Nanobody recognition of a DNA-binding protein from Desulfovibrionaceae

The site on this Desulfovibrionaceae DNA-binding protein poses a problem of mixed chemistry. Its helices place acidic side chains beside aromatic and aliphatic ones, while its loops offer both nonpolar surface and exposed backbone. A binder must cover the greasy patches without stripping water from polar groups that it cannot partner.

Target sequence: MNKVDWERPLNEDEKEFKAMVTDHLPAIVCRTEIAKLTGGWLTLNTIKKDDSNGTGPRKRFTSGRKVLYRRDDLIEYGIRRFGLVEIKGIAA

Starting nanobody: QVQLQESGGGLVQAGGSLRLSCAASGNISSILMYGWYRQAPGKEREFVAGIAGRYGIYADSVKGRFTISRDNAKNTVYLQMNSLKPEDTAVYYCAAFQTFFADIYWGQGTQVTVSS

Computed backbone of the complex, before any changes:
Amino acid sequence: MNKVDWERPLNEDEKEFKAMVTDHLPAIVCRTEIAKLTGGWLTLNTIKKDDSNGTGPRKRFTSGRKVLYRRDDLIEYGIRRFGLVEIKGIAA
Amino acid sequence: QVQLQESGGGLVQAGGSLRLSCAASGNISSILMYGWYRQAPGKEREFVAGIAGRYGIYADSVKGRFTISRDNAKNTVYLQMNSLKPEDTAVYYCAAFQTFFADIYWGQGTQVTVSS
């Protein structure tokens, strides 16, 4: 489906959103806990499919049978995969 | 304590539109994010859209058709649903989060039914 372009730098809004959510996730996230930890924004089925297609998070790791992601890679994957939409007319 | 009241659900033909509203009251200054979720019969509740600050995020299945927004003066969050499909049929729930993705308050839900 959509290919994540890791060569494209995050824009300023994407960096701001990443900064907003970073401290609310563990530094290391297990694949099976993604939906719980992201409120369903990111799901196991989508990330497994994207990993299989080479379009998932930038890096993944294994520990035994667990698949793990650094939170920064996971957040950036979410932003690049699904996009952010600026809601115009809302005061900051 | 936060109370959420959804409205705007109903029956609509495929291709049609509905706008859901979620009025928030109580100790709402502590809320960091609002979201819309949906649950179809026999399925788990799934994320639809979220609003945090000035940013919206969407599930892949609704992006381009649904728009989340809010009116701070009314403490109300909206979900504009266009190009509705039968698979959008579900009970839609408003959620308010005291942390990103956690410490959730839920509304009672509003039924959306999309007929072919």
């Amino acid at each position: 489906m959509n290919k994540v372009d890791w060569e494209r730098p995050l824009n300023e809004d994407e960096k701001e959103f990443k900064a907003m959510v970073t401290d609310h996730l563990p530094a290391i996230v297990c694949r099976t806990e993604i939906a719980k930890l992201t409120g369903g924004w990111l799901t196991l089925n989508t990330i497994k499919k994207d990993d299989s297609n080479g379009t998932g998070p930038r890096k993944r790791f294994t520990s035994g049978r667990k698949v793990l992601y650094r939170r920064d890679d996971l957040i950036e994957y979410g932003i690049r995969r699904f996009g952010l939409v600026e809601i115009k007319g809302i005061a900051a | 304590q936060v109370q959420l009241q959804e409205s705007g659900g109903g029956l609509v033909q495929a291709g049609g539109s509905l706008r859901l509203s979620c009025a928030a009251s109580g100790n709402i200054s502590s809320i960091l994010m609002y979201g819309w979720y949906r649950q179809a019969p026999g399925k788990e509740r799934e994320f639809v859209a979220g609003i945090a600050g000035r940013y919206g995020i969407y599930a892949d299945s609704v992006k381009g058709r649904f728009t989340i927004s809010r009116d701070n003066a009314k403490n109300t969050v909206y979900l504009q649903m266009n190009s509705l499909k039968p698979e959008d049929t579900a009970v839609y729930y408003c959620a308010a989060f005291q942390t990103f993705f956690a410490d959730i308050y839920w509304g009672q839900g509003t039924q959306v039914t999309v007929s072919s």

Every verdict on binding comes from a computed assessment of a predicted interface, so neither structures nor outcomes are measured. Numbering is sequential along each chain, not by an antibody scheme, and all substitutions are in the binder.

Initially, the binder's CDR2 loop meets the target helix from Asp13 to Met20 and the target loop around Val85 and Ile87. CDR3 covers target Met20, Val21, His24 and the region from Thr38 to Trp41, with framework residues alongside.

(1) The first mutant changes Thr99 to Leu, Phe100 to Gly and Phe101 to Glu, all in CDR3, and ranks worse than the starting design. Leu99 rests against target His24, but Gly100 gives up target Met20 and Val21, and Glu101 finds no steady partner where the ring had covered target Thr38, Gly39 and Trp41. Reduced nonpolar burial is a plausible cause.

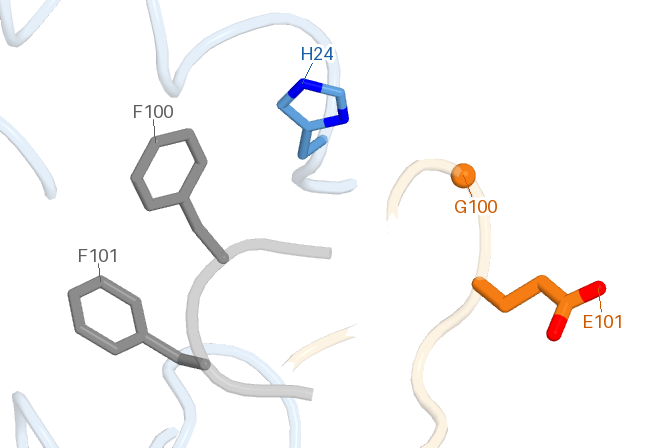
Phe100 to Gly and Phe101 to Glu near target His24, with the old binder laid onto the new pose, old side chains gray, new ones orange and target residues blue. Here and below, any dashes link polar atoms that lie close in one sampled model; the discussion ignores those that don't recur across predictions.

(2) Changing Gly56 to Asn and Ile57 to Ala in CDR2, with Phe101 to Ser, brings a large predicted loss. Previously, Gly56 hydrogen-bonds to the backbone of target Val85, and Ile57 lies against target Phe17 and Trp41. The mutant cannot be placed reliably, so poorer coverage of these aromatics is only an inference.

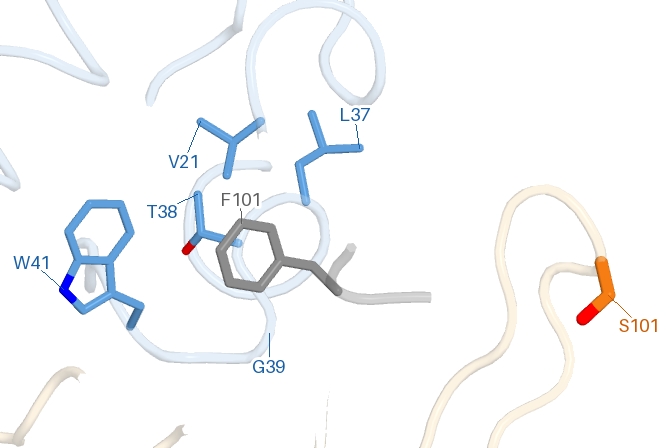
Phe101 to Ser, laid onto the earlier pose, near target Thr38, Gly39 and Trp41.

(3) Arg54 to Leu, Phe100 to Leu and Phe101 to Tyr together rank far worse. In CDR2, Arg54 forms salt bridges with target Asp13, Glu16 and Glu86, which leucine cannot do. With both CDR3 rings also altered and no dependable model of the complex, the cause remains open.

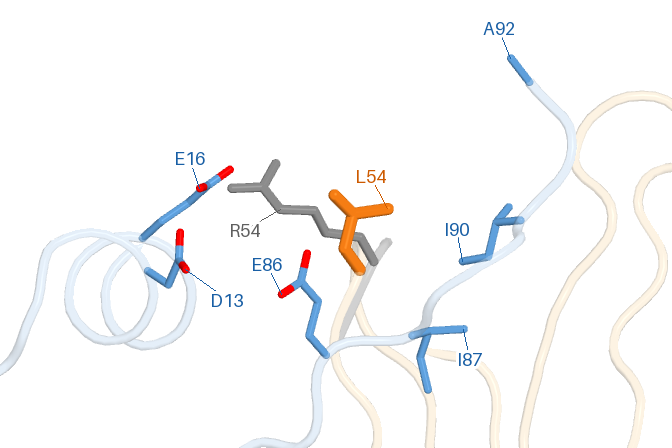
Arg54 to Leu beside target Asp13, Glu16 and Glu86.

(4) With Ile31 to Val, Thr99 to Leu and Phe101 to Glu, the modelled interaction gets much weaker. Position 31, in CDR1, has no lasting contact before or after. Leu99 again meets target His24 and Glu101 again goes unpartnered, while binder Phe100 loses target Val21 and His24. A carboxylate probably suits the uncharged patch around target Gly39 poorly.

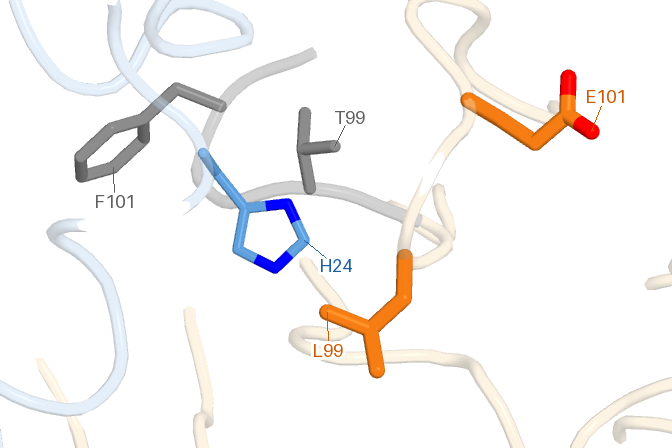
Phe101 to Glu and Thr99 to Leu near target His24, with the old binder laid onto the new pose.

(5) Combining Tyr55 to Glu, Ile57 to Leu, Tyr58 to Trp and Phe101 to Gly is predicted to diminish binding sharply. Tyr55 in CDR2 hydrogen-bonds to target Asp13 and Glu16 and covers target Phe17 and Met20. Glutamate would bring like charges together, although the new geometry is too uncertain to confirm this.

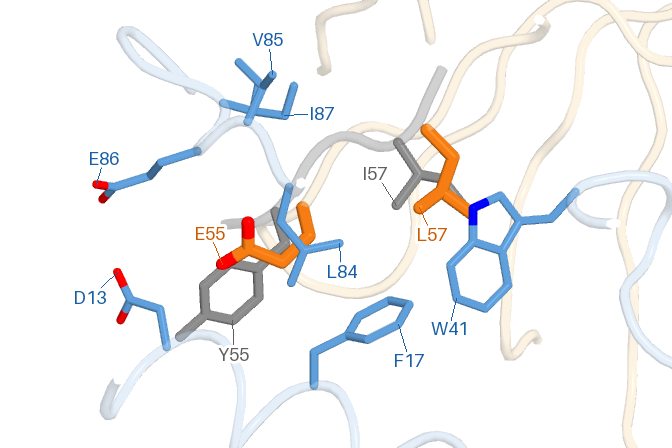
Tyr55 to Glu and Ile57 to Leu among target Asp13, Phe17 and Trp41.

(6) Arg54 to Tyr, Tyr55 to His, Tyr58 to Val and Phe101 to Arg give a large predicted loss. These substitutions replace the partners of the target's acidic cluster, its Val85 and its Gly39 region at once. No trustworthy arrangement emerges to separate their effects.

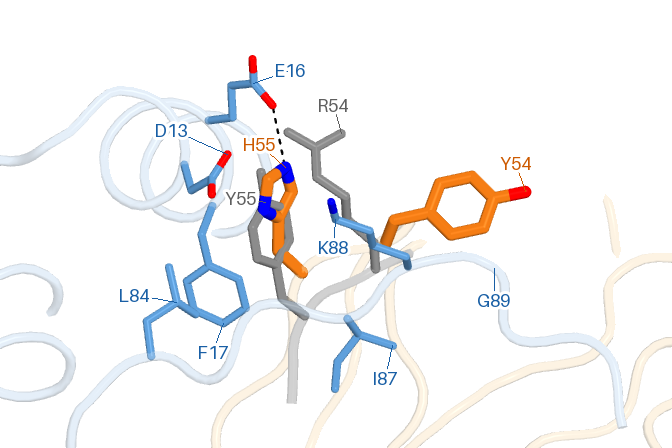
Tyr55 to His and Arg54 to Tyr near target Asp13, Glu16, Phe17 and Ile87.

(7) The mutant bearing Tyr55 to Gly, Gly56 to Met and Phe100 to Val ranks far worse. Its position on the target is unresolved. It removes both rings lying on target Met20, and methionine may crowd the backbone pairing with target Val85.

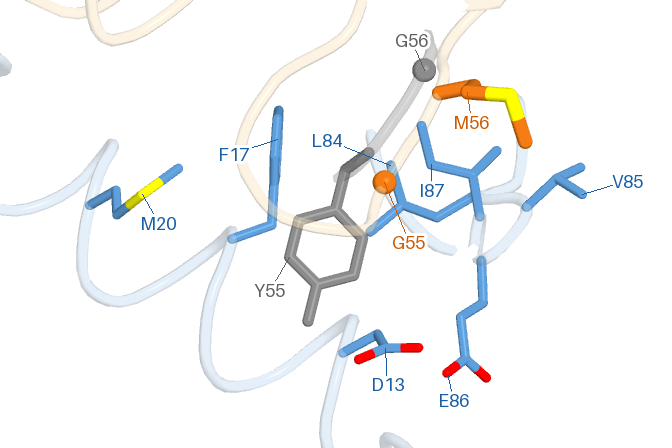
Tyr55 to Gly and Gly56 to Met near target Phe17, Met20 and Val85.

(8) Ile51 to Val, Arg54 to His, Tyr58 to Ile and Thr99 to Lys leave predicted binding about the same, and the starting design remains the best so far. Val51 still touches target Ile87, and His54 keeps the backbone hydrogen bond to it, but the salt bridges vanish and Ile58 only grazes target Val85. Lys99 settles against target His24, and binder Arg70 gains a backbone bond to target Ile90. The salt bridges thus appear dispensable here, or else compensated.

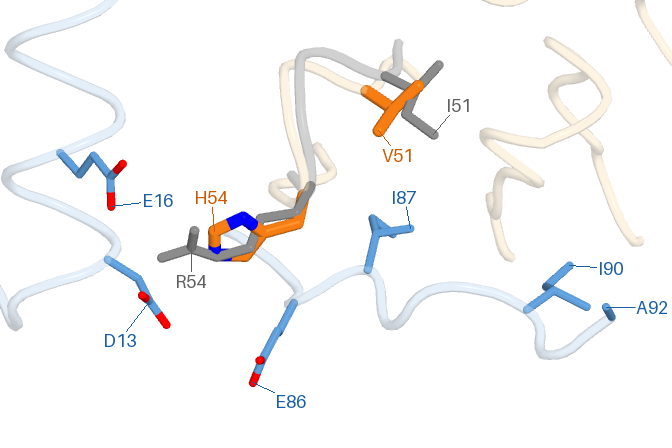
Arg54 to His and Ile51 to Val near target Asp13, Glu16, Glu86 and Ile87.

(9) After Gly56 to Glu, Thr99 to His and Phe101 to Gln, the modelled interaction is much weaker. No reliable complex is available to explain this. Added bulk beside target Val85 and the removal of a ring from target Trp41 are both candidates.

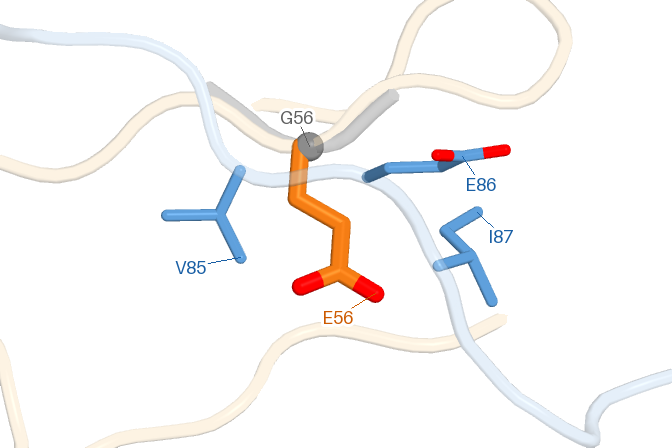
Gly56 to Glu beside target Val85, Glu86 and Ile87.

(10) Leu32 to Phe, Ile51 to Leu, Tyr55 to Asp and Tyr58 to Gln are predicted to diminish binding greatly. The binding geometry is uncertain, but aspartate, like glutamate earlier, would replace a ring with a negative charge beside target Asp13 and Glu16.

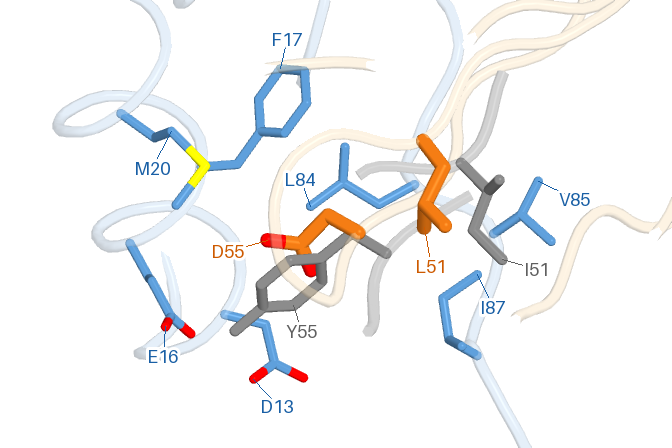
Tyr55 to Asp and Ile51 to Leu near target Asp13, Glu16, Phe17 and Ile87.

(11) Leu32 to Phe, Tyr55 to Phe and Phe100 to Gly are predicted to boost binding, and all are carried forward. In CDR1, Phe32 presses on target His24, which leucine only brushed. Phe55 forfeits the hydroxyl's hydrogen bonds but keeps the ring's contacts and adds target Leu84. Gly100 surrenders its packing, while the backbone of binder Thr99 gains a hydrogen bond to target His24 and binder Phe101 trades target Trp41 for Leu25. The new CDR1 ring may make up for the one removed from CDR3, though no substitution can be credited alone.

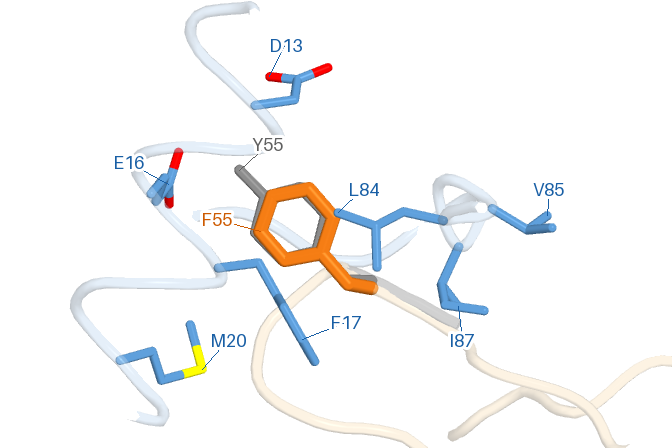
Tyr55 to Phe among target Asp13, Glu16, Phe17, Met20 and Leu84.

(12) Ala52 to Ile, Phe97 to Leu, Thr99 to Tyr and Ala102 to Thr yield a predicted gain, making this the best design so far. In CDR2, Ile52 reaches target Phe17 and Met20, plausibly filling nonpolar space that alanine left open. In CDR3, position 97 shifts from target Gly39 to His24, Tyr99 lies on target Asp23 and His24, and Thr102 meets target Lys36 and Leu37. Binder Gly100 now supplies the backbone bond to target His24, and binder Phe32 adds target Val21, although binder Phe101 withdraws from target Leu25, Leu37 and Thr38.

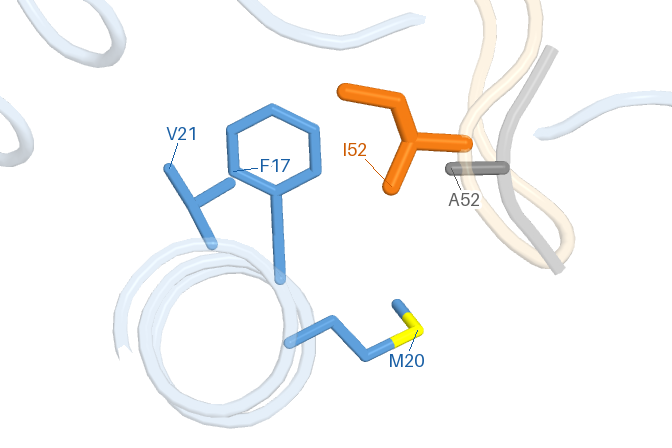
Ala52 to Ile beside target Phe17, Met20 and Val21.

(13) Phe32 to Trp, Phe55 to Arg, Tyr58 to Val and Leu97 to Ala rank far worse than the best design so far. Arginine might seem suited to the nearby acids, but it replaces a ring seated on target Phe17, Met20 and Leu84. Partners of target His24 also change, and without a credible placement the effects cannot be untangled.

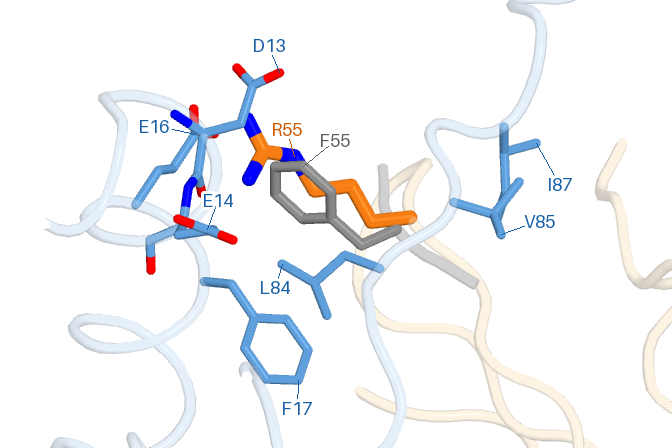
Phe55 to Arg, laid onto the earlier pose, near target Asp13, Glu16, Phe17 and Leu84.

(14) Changing Phe32 to Tyr, Gly53 to Tyr, Tyr58 to Leu and Leu97 to Val produces a large predicted loss. Tyr32 hydrogen-bonds to the backbone of target Leu37 but leaves target Val21, while Leu58 and Val97 lose target Val85 and His24, respectively. In CDR2, Tyr53 contacts target Met20 as binder Ile52 loses it, suggesting competition for one surface.

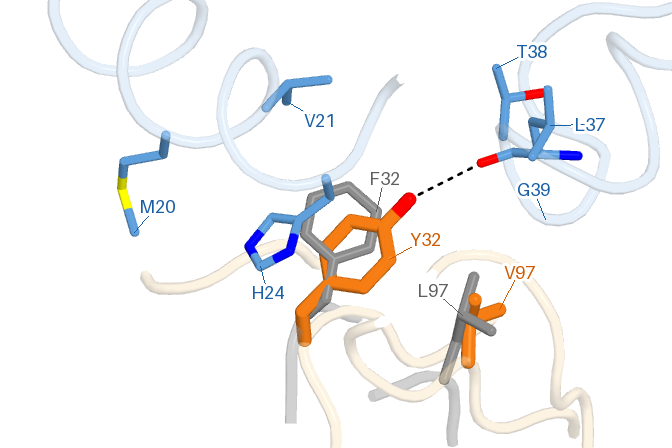
Phe32 to Tyr and Leu97 to Val near target Val21, His24, Leu37 and Gly39.

(15) With Gly53 to Met, Arg54 to Asn and Tyr58 to Ile, the modelled interaction gets far weaker. Asn54 keeps the backbone bond to target Ile87 without the salt bridges, and Ile58 leaves target Val85. Because mutant 8 tolerates similar changes, suspicion falls on Met53, which takes over target Met20 from binder Ile52. Binder Gly100 also loses its bond to target His24.

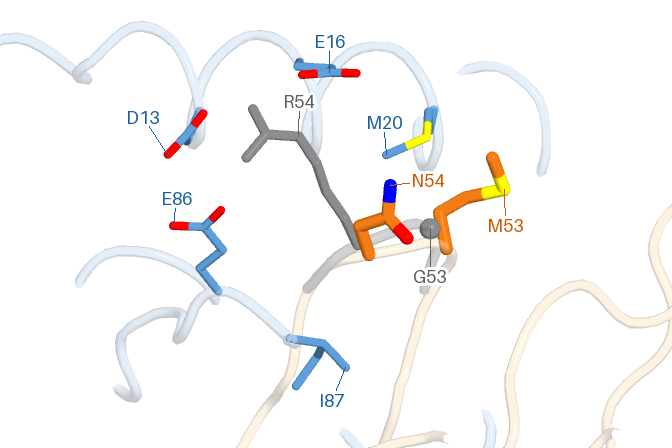
Arg54 to Asn and Gly53 to Met near target Asp13, Glu16, Met20 and Ile87.

(16) Ile51 to Glu, Phe55 to Leu, Gly56 to Ala and Gly100 to Arg leave the ranking essentially unchanged and are not retained. Leu55 holds only target Asp13 and Phe17, and binder Arg54 loses its salt bridge to target Glu86. Meanwhile, Glu51 still touches target Ile87, Ala56 joins it while preserving the bond to target Val85, and Arg100 adds a hydrogen bond to the backbone of target Asp23. Gains and losses may cancel.

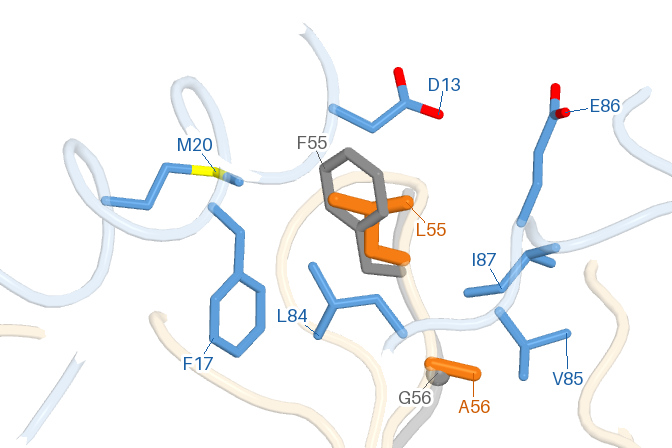
Phe55 to Leu and Gly56 to Ala near target Asp13, Phe17, Val85 and Ile87.

The best design overall is mutant 12, which includes the substitutions of mutant 11 and ranks far better than the start.

Final sequence: QVQLQESGGGLVQAGGSLRLSCAASGNISSIFMYGWYRQAPGKEREFVAGIIGRFGIYADSVKGRFTISRDNAKNTVYLQMNSLKPEDTAVYYCAALQYGFTDIYWGQGTQVTVSS

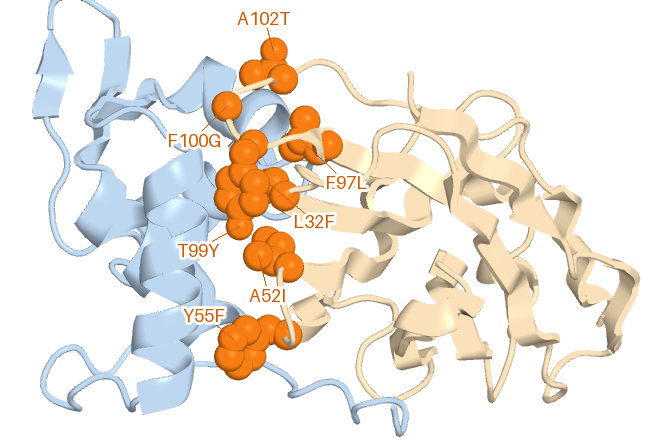
The final complex, with the target pale blue, the binder pale orange and side chains that differ from the start as orange spheres.

The predictions favor a binder that covers the nonpolar face of the target helix, although grouped substitutions make each individual preference an inference. On the binder, this means an aliphatic Ile52 and a hydrophobic residue at 55, such as phenylalanine, against target Phe17 and Met20. Binder Phe32, Leu97 and Tyr99 surround target His24, the backbone at binder position 100 hydrogen-bonds to it, and the compact Thr102 reaches target Lys36 and Leu37.

Backbone pairing of binder positions 54 and 56 with target Ile87 and Val85 appears more consistently favored than the salt bridges. Binder Ile51, Ile57 and Tyr58 add nonpolar contact nearby. The untested framework residues Tyr37, Phe47, Asp60 and Lys63 supply aromatic contacts around target Gly40 and polar ones at target Arg81 and Phe82.

The predictions disfavor charged residues, histidine or glycine at binder position 55, bulk at 53, and anything larger than alanine at 56. Every mutant replacing binder Phe101 also ranks worse, but all derive from the starting design, and that ring is no longer a main contact in the final complex.